A loop tyrosine stands out on the target, a bacterial Ala-tRNA(Pro) hydrolase, offering its ring to the first two helices of a 76-residue minibinder. The binder's third helix lies against a phenylalanine on a target strand, while its acidic side chains meet the target's lysines and arginines. Every structure and outcome here is predicted, and none comes from measurement.

Target sequence: MTDLTEPAAPALAPGPHHATPERLLARLGELGIQTRTVEHPPLYTVEESRRLRGDLPGGHCKNLFLKDRKDQLWLVVTLEDRPIEMKSLSDRIGSARLSFGRPELLVEALGVTPGAVTPFSLINDPAQRVTVVLDRGMLDLDPLNYHPLTNRATTAIAPADLLRFIAACGHTPRIVDLA

Starting binder, the first running best: SEVERLKRRLKELAREMEEASYEEKEAVRQRIYRVMDRLLKVREENGLEDEDDEDLYQMALVAYNNGSPSYEEMLQ

Co-folded model of the target and the binder:
């Protein structure tokens, strides 16, 4: 039975011009960046996520897609256990007042659905529409684990190589102490 | 209000997520995404972006991170 409170709109999906996971991994190879990718089923619970974290060495992160009052888009990449206080965050990154970006805007801007937000999605933002912020403390961990444009896999990358990739996408990240 | 109705709908979906069989979870997750999108759009259209809404922050954090923190925390 169709739920009439949720319109029968098409599922959110990347467009045909957005990079696929395969294209992303090929690009990393073109840059000489070594990575390791583990495929897994979609994760739906804290327990499933914790088990994955136990099987993968290195840092585990959360990725916040945000919009500020001046309509600037932000991608904040931080440690998964870092507390989020939106007002404090805006002061620390130098944004106007922050809110979460809409799922449709996320897909349009970065070519990923919620649950697959990742710094790898900057491959889809050659115009630097999004300002990327990296947690300084996160960069002390090696490797770092992110989704490769799909929540059905996790890709490990060294922090120096993450910075090389971001630069190759035309972005200059803001590295901020979020502790 | 429409914002409060959509927040209640998200709490219903969080309960459904906790109770759904594995085969049903993707469909529930897609409904969560659509309701979150509409909720954020309605807040923007009504000029409510400047208002603090801790419940909304927790709901969005759960939705964007596939239930980490847990959907159970969304129900609080």
């Amino acid at each position: 039975m169709t739920d009439l409170t949720e319109p029968a709109a098409p599922a959110l999906a990347p467009g045909p011009h957005h990079a696929t996971p395969e294209r992303l991994l090929a690009r990393l190879g073109e840059l000489g960046i070594q990575t390791r990718t583990v495929e897994h089923p979609p994760l739906y619970t804290v327990e499933e996520s914790r088990r994955l974290r136990g099987d993968l060495p290195g840092g585990h992160c959360k990725n916040l897609f945000l919009k500020d009052r001046k309509d600037q888009l932000w991608l904040v990449v931080t440690l998964e256990d870092r507390p989020i206080e939106m007002k404090s965050l805006s002061d620390r990154i130098g944004s106007a007042r922050l809110s979460f970006g809409r799922p449709e805007l996320l897909v349009e801007a970065l070519g990923v659905t919620p649950g697959a937000v990742t710094p790898f999605s900057l491959i889809n933002d050659p115009a630097q529409r999004v300002t990327v912020v990296l947690d300084r403390g996160m960069l002390d961990l090696d490797p770092l684990n992110y989704h490769p444009l799909t929540n059905r896999a996790t890709t490990a990358i060294a922090p120096a190589d993450l910075l090389r990739f971001i630069a190759a996408c035309g972005h200059t990240p803001r590295i901020v102490d979020l502790a | 209000s429409e914002v409060e109705r959509l927040k209640r709908r998200l709490k219903e979906l969080a309960r459904e997520m906790e109770e759904a069989s594995y085969e049903e979870k993707e469909a529930v997750r897609q409904r969560i995404y659509r309701v979150m999108d509409r909720l954020l759009k309605v807040r923007e259209e009504n000029g409510l972006e400047d208002e603090d809404d801790e419940d909304l922050y927790q709901m969005a954090l759960v939705a964007y991170n596939n239930g980490s923190p847990s959907y159970e925390e969304m129900l609080q």

## Trial 1: positions 25 and 33

Q: Does K25G+Y33R undermine what the running best already does well against the target?

A: Yes, predicted binding is far worse. On binder helix 2, K25 rests against target Y44, and Y33 touches target P114 and hydrogen-bonds to its backbone. The variant cannot be placed reliably. Glycine may loosen the helix, and arginine may suit the proline surface poorly, but neither edit can be blamed alone.

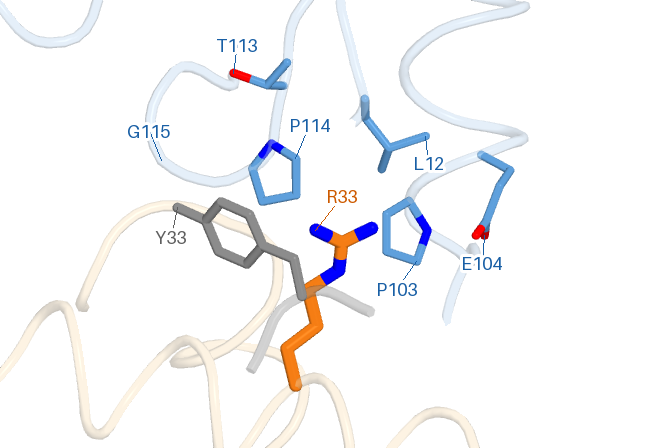
Y33R, with the old side chain in gray, the new one in orange, and target residues including P103, P114 and G115 in blue. Here and below, any dashes link polar atoms that lie close in one sampled model; the text goes by what most predictions agree on, which may be fewer bonds.

## Trial 2: position 22

Q: Does Y22E leave predicted binding better or worse than that of the running best?

A: Neither; it looks about equal. Binder Y22 touches target Y44 and hydrogen-bonds to the backbone of target P42, whereas glutamate finds no lasting partner. New contacts elsewhere, including a salt bridge from binder K25 to target E48, may compensate. The edit is not kept.

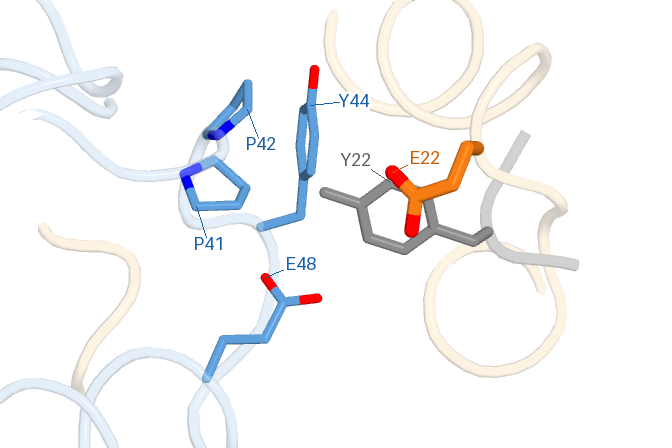
Y22E beside target P41, P42, Y44 and E48.

## Trial 3: positions 40 and 64

Q: Gain, loss or no change from L40I+Y64I?

A: A large predicted loss. Binder L40 leans on target R102. Binder Y64, on helix 3, sits among target F100, P103 and P114 and hydrogen-bonds to the backbone of G101. With both isoleucines, no dependable pose emerges, and their effects cannot be separated here.

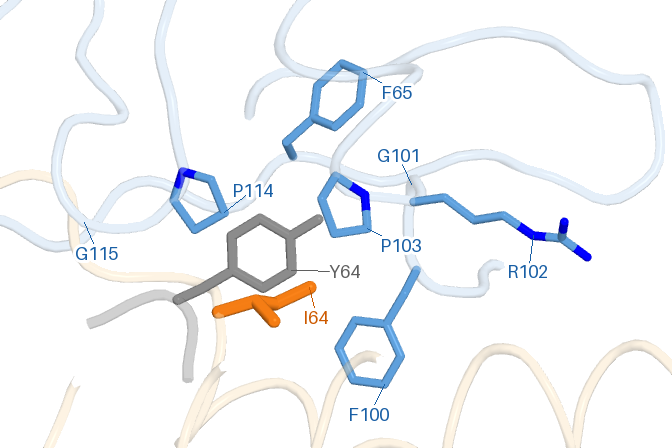
Y64I among target F100, G101, P103 and P114.

## Trial 4: position 64

Q: In which direction does Y64V push binding?

A: Sharply downward, in the prediction. Replacing binder Y64 alone is enough to leave the pose uncertain. Valine is probably too short to fill the space between target F100 and the prolines, and it has no hydroxyl to offer the target backbone.

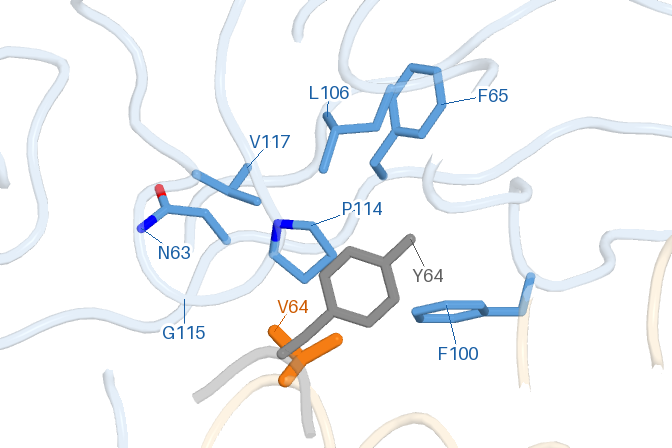
Y64V near target F100, L106, P114 and V117.

## Trial 5: position 40

Q: Does L40E undermine the running best's hold on the target?

A: Yes, the predicted hold is far weaker. Leucine on binder helix 2 lies against target R102, so glutamate might seem a natural partner, yet the variant has no convincing placement. The position probably needs nonpolar packing, and partly burying a charge may cost more than a salt bridge returns.

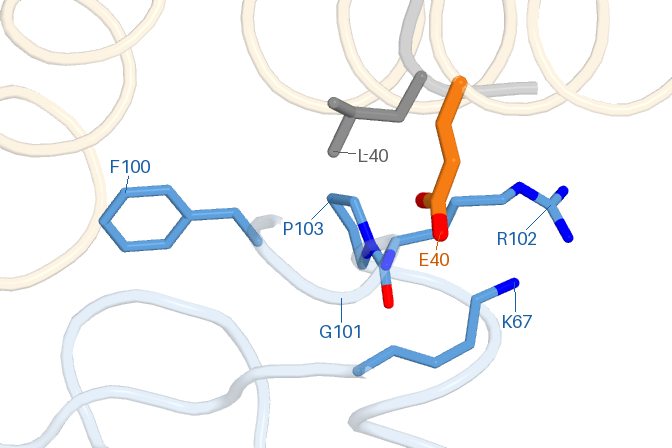
L40E, laid onto the earlier design's pose, near target K67, F100 and R102.

## Trial 6: position 67

Q: Is the binder expected to bind better or worse with G67E?

A: Better. Binder G67, in the loop after helix 3, only grazes the target. Glutamate hydrogen-bonds to target H147 and, through its own backbone, to target S49, plausibly anchoring the loop. Other contacts shift too, with binder R34 gaining a salt bridge to target E104. G67E joins the running best.

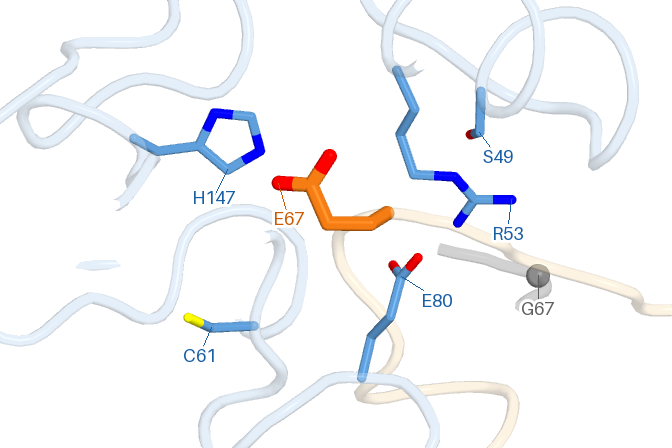
G67E near target S49, R53 and H147, with the old binder laid onto the new pose.

## Trial 7: position 67

Q: Gain, loss or no change from E67Q?

A: A predicted loss. Glutamine is similar in size but uncharged, and it gives up the hydrogen bonds to target S49 and H147, merely brushing the surface. This suggests that the carboxylate helps seat the loop. Binder E67 stays.

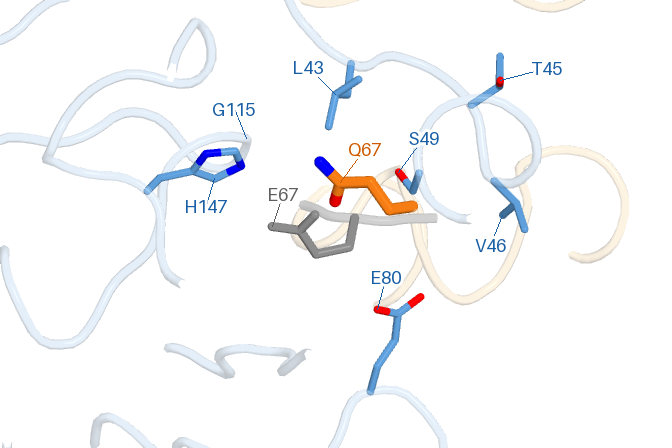
E67Q beside target V46, S49, E80 and H147.

## Trial 8: positions 44 and 67

Q: In which direction does E44D+E67K move binding?

A: Far downward, by prediction. On binder helix 2, D44 preserves the salt bridge to target K67. The binder's new lysine leaves target S49 and H147 for target C61, K62 and a salt bridge with E80, while binder N66 loses contacts. A displaced loop could explain the drop, though E44D may contribute.

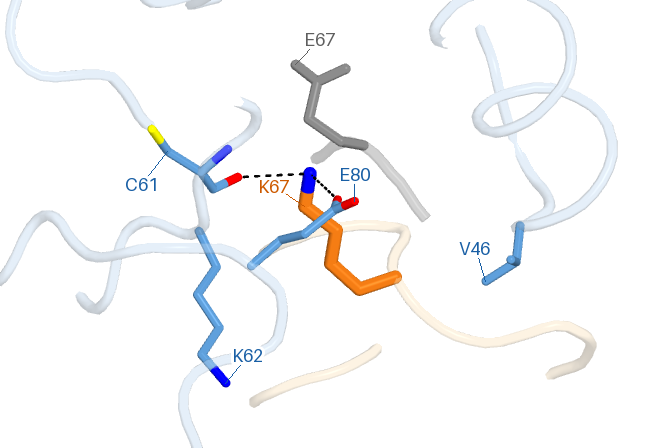
E67K near target C61, K62 and E80, with the old binder laid onto the new pose.

## Trial 9: position 69

Q: Does P69Y undermine what the running best does well?

A: No, it builds on it, improving predicted binding. Binder P69, in the same loop as E67, touches target Y44 and T45 and shares a backbone hydrogen bond with V46. Tyrosine instead lies against target K62 and hydrogen-bonds to it, a plausible match for lysine's hydrocarbon stem and polar tip. Binder N65 and N66 also find new backbone partners, so loop rearrangement may help. P69Y is carried forward.

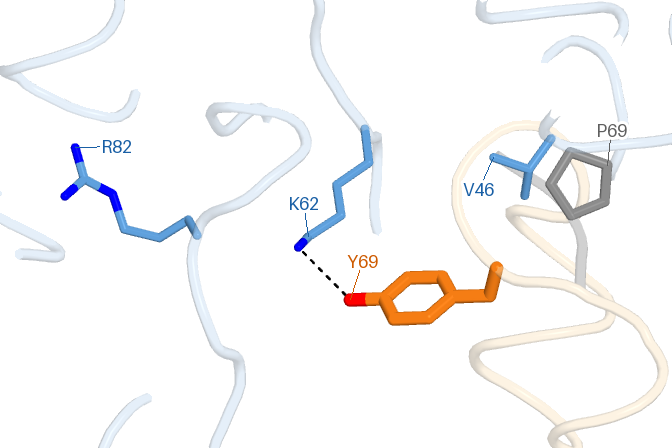
P69Y near target V46, K62 and R82, with the old binder laid onto the new pose.

## Trial 10: position 17

Q: Does M17F leave the binder better or worse off than the running best?

A: Worse, in predicted binding. Both side chains reach target Y44 from helix 1, and binder N65 loses its hydrogen bond to the backbone of target N63. A rigid ring may fit less easily than flexible methionine, but the local contacts do not explain the decline.

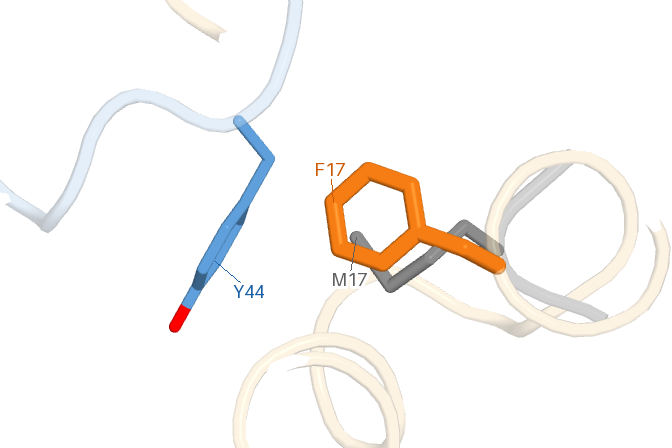
M17F beside target Y44.

## Trial 11: position 63

Q: Gain, loss or no change from A63I?

A: Essentially no predicted change. Binder A63, on helix 3, only skims target P114, and isoleucine makes no persistent contact. The extra bulk apparently has nothing to engage, and alanine stays.

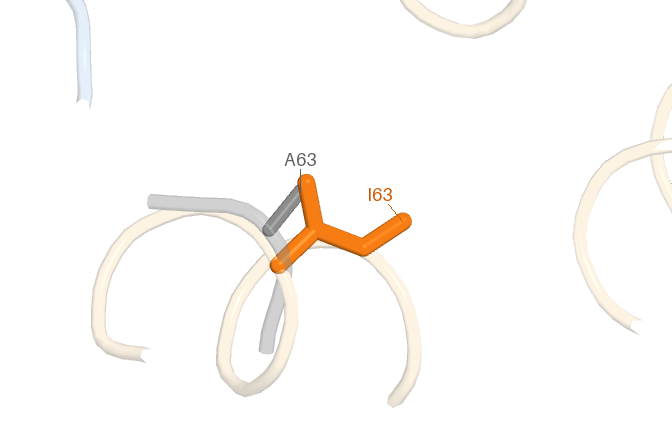
A63I, with no target residue close enough to draw.

## Trial 12: positions 33 and 66

Q: Which way does Y33I+N66P push binding?

A: Upward, as modelled. Binder I33 gives up tyrosine's contact with target L12 and its hydrogen bond to the G115 backbone, but keeps P114 and adds P103, a nonpolar pair suited to isoleucine. Binder P66 trades a hydrogen bond to the target L43 backbone for a backbone bond with V46, touches G115, and may stiffen the loop. Both edits are kept, and neither can take sole credit.

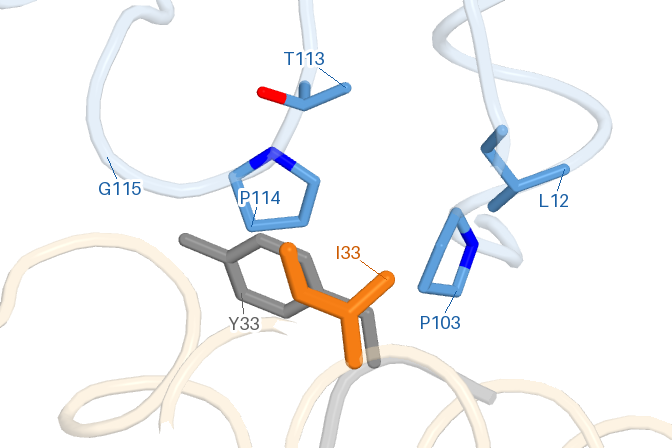
Y33I among target L12, P103, P114 and G115.

## Trial 13: position 61

Q: Does L61M undermine the running best?

A: No, it is predicted to keep pace. Binder L61 meets target F100 from helix 3, and methionine also reaches target L64 and I84. The wider contact brings no evident benefit, suggesting that either nonpolar side chain suffices. Leucine is retained.

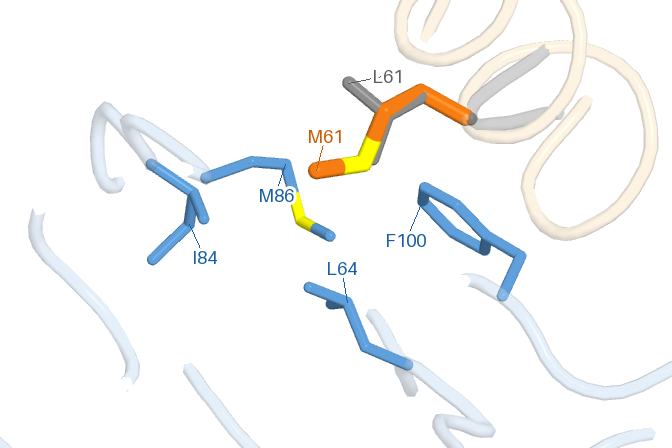
L61M near target L64, I84, M86 and F100.

## Trial 14: position 22

Q: Does Y22E leave the binder holding the target more or less tightly than the present running best?

A: Neither; predicted binding again looks about equal. Glutamate abandons tyrosine's contacts with target P41, P42 and Y44 and sits near the like charge of target E48, while binder M17 regains target Y44. The contacts do not readily explain why this costs so little. Binder Y22 stays.

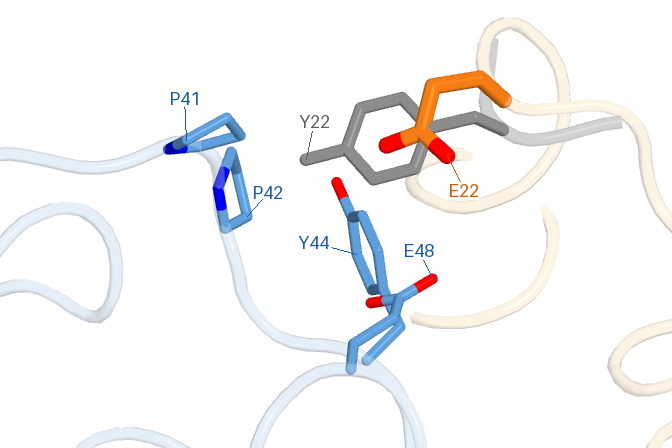
Y22E near target P41, P42, Y44 and E48.

## Trial 15: positions 40 and 67

Q: Gain, loss or no change from L40A+E67D?

A: A computed loss. Binder A40 still touches target R102 but no longer reaches target F100, which binder Y64 also loses. Binder D67 keeps the hydrogen bond to target H147 but drops the one to S49, along with the L43 contact. Shorter reach at either position could be responsible, and neither edit is kept.

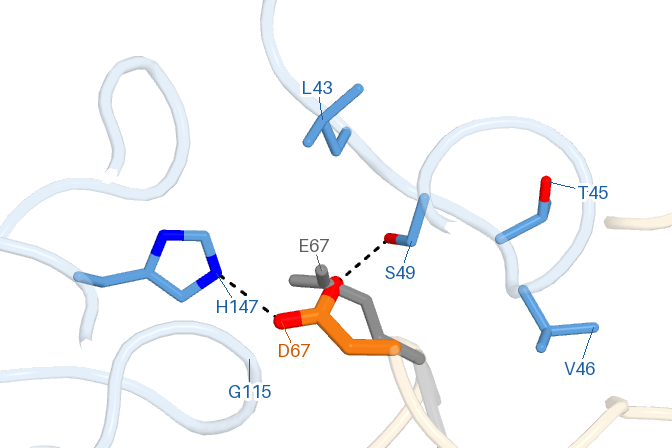
E67D beside target L43, S49 and H147.

## The overall best

The best design carries Y33I+N66P+G67E+P69Y. It is predicted to bind far better than the start, with a confidently modelled interface.

Final sequence: SEVERLKRRLKELAREMEEASYEEKEAVRQRIIRVMDRLLKVREENGLEDEDDEDLYQMALVAYNPESYSYEEMLQ

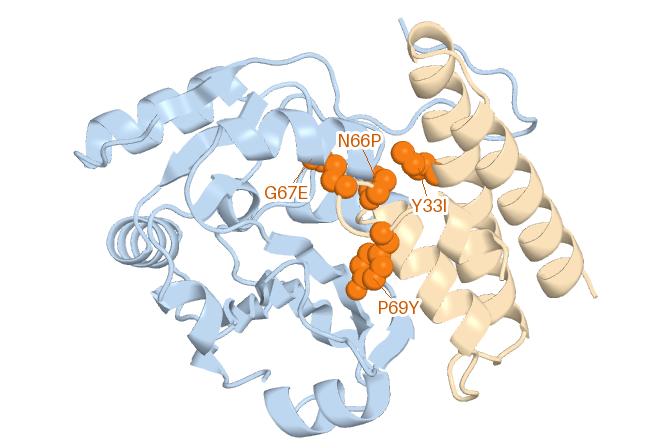
The whole final complex, with the target in pale blue, the binder in pale orange, and side chains that differ from the start as orange spheres.

## What this target wants

The predictions favor a nonpolar core against target F100, P103 and P114. Binder Y64 supplies both a large ring and hydrogen bonds to the target backbone, with L40 packing alongside. Leucine or methionine serves at binder position 61.

They also favor a well-anchored loop after helix 3, with glutamate at binder position 67 facing target S49 and H147, and tyrosine at 69 against target K62. Binder I33 and P66 are supported as a pair. Binder D37, E44, D50 and D52 meet basic target residues, although their individual worth is untested.

The predictions argue against a small branched residue at binder position 64, glutamate at 40, removing the negative charge at 67, and phenylalanine at 17. K25G+Y33R and L40A+E67D are disfavored as combinations. Positions 22 and 63 tolerate the substitutions tried, without predicted gain.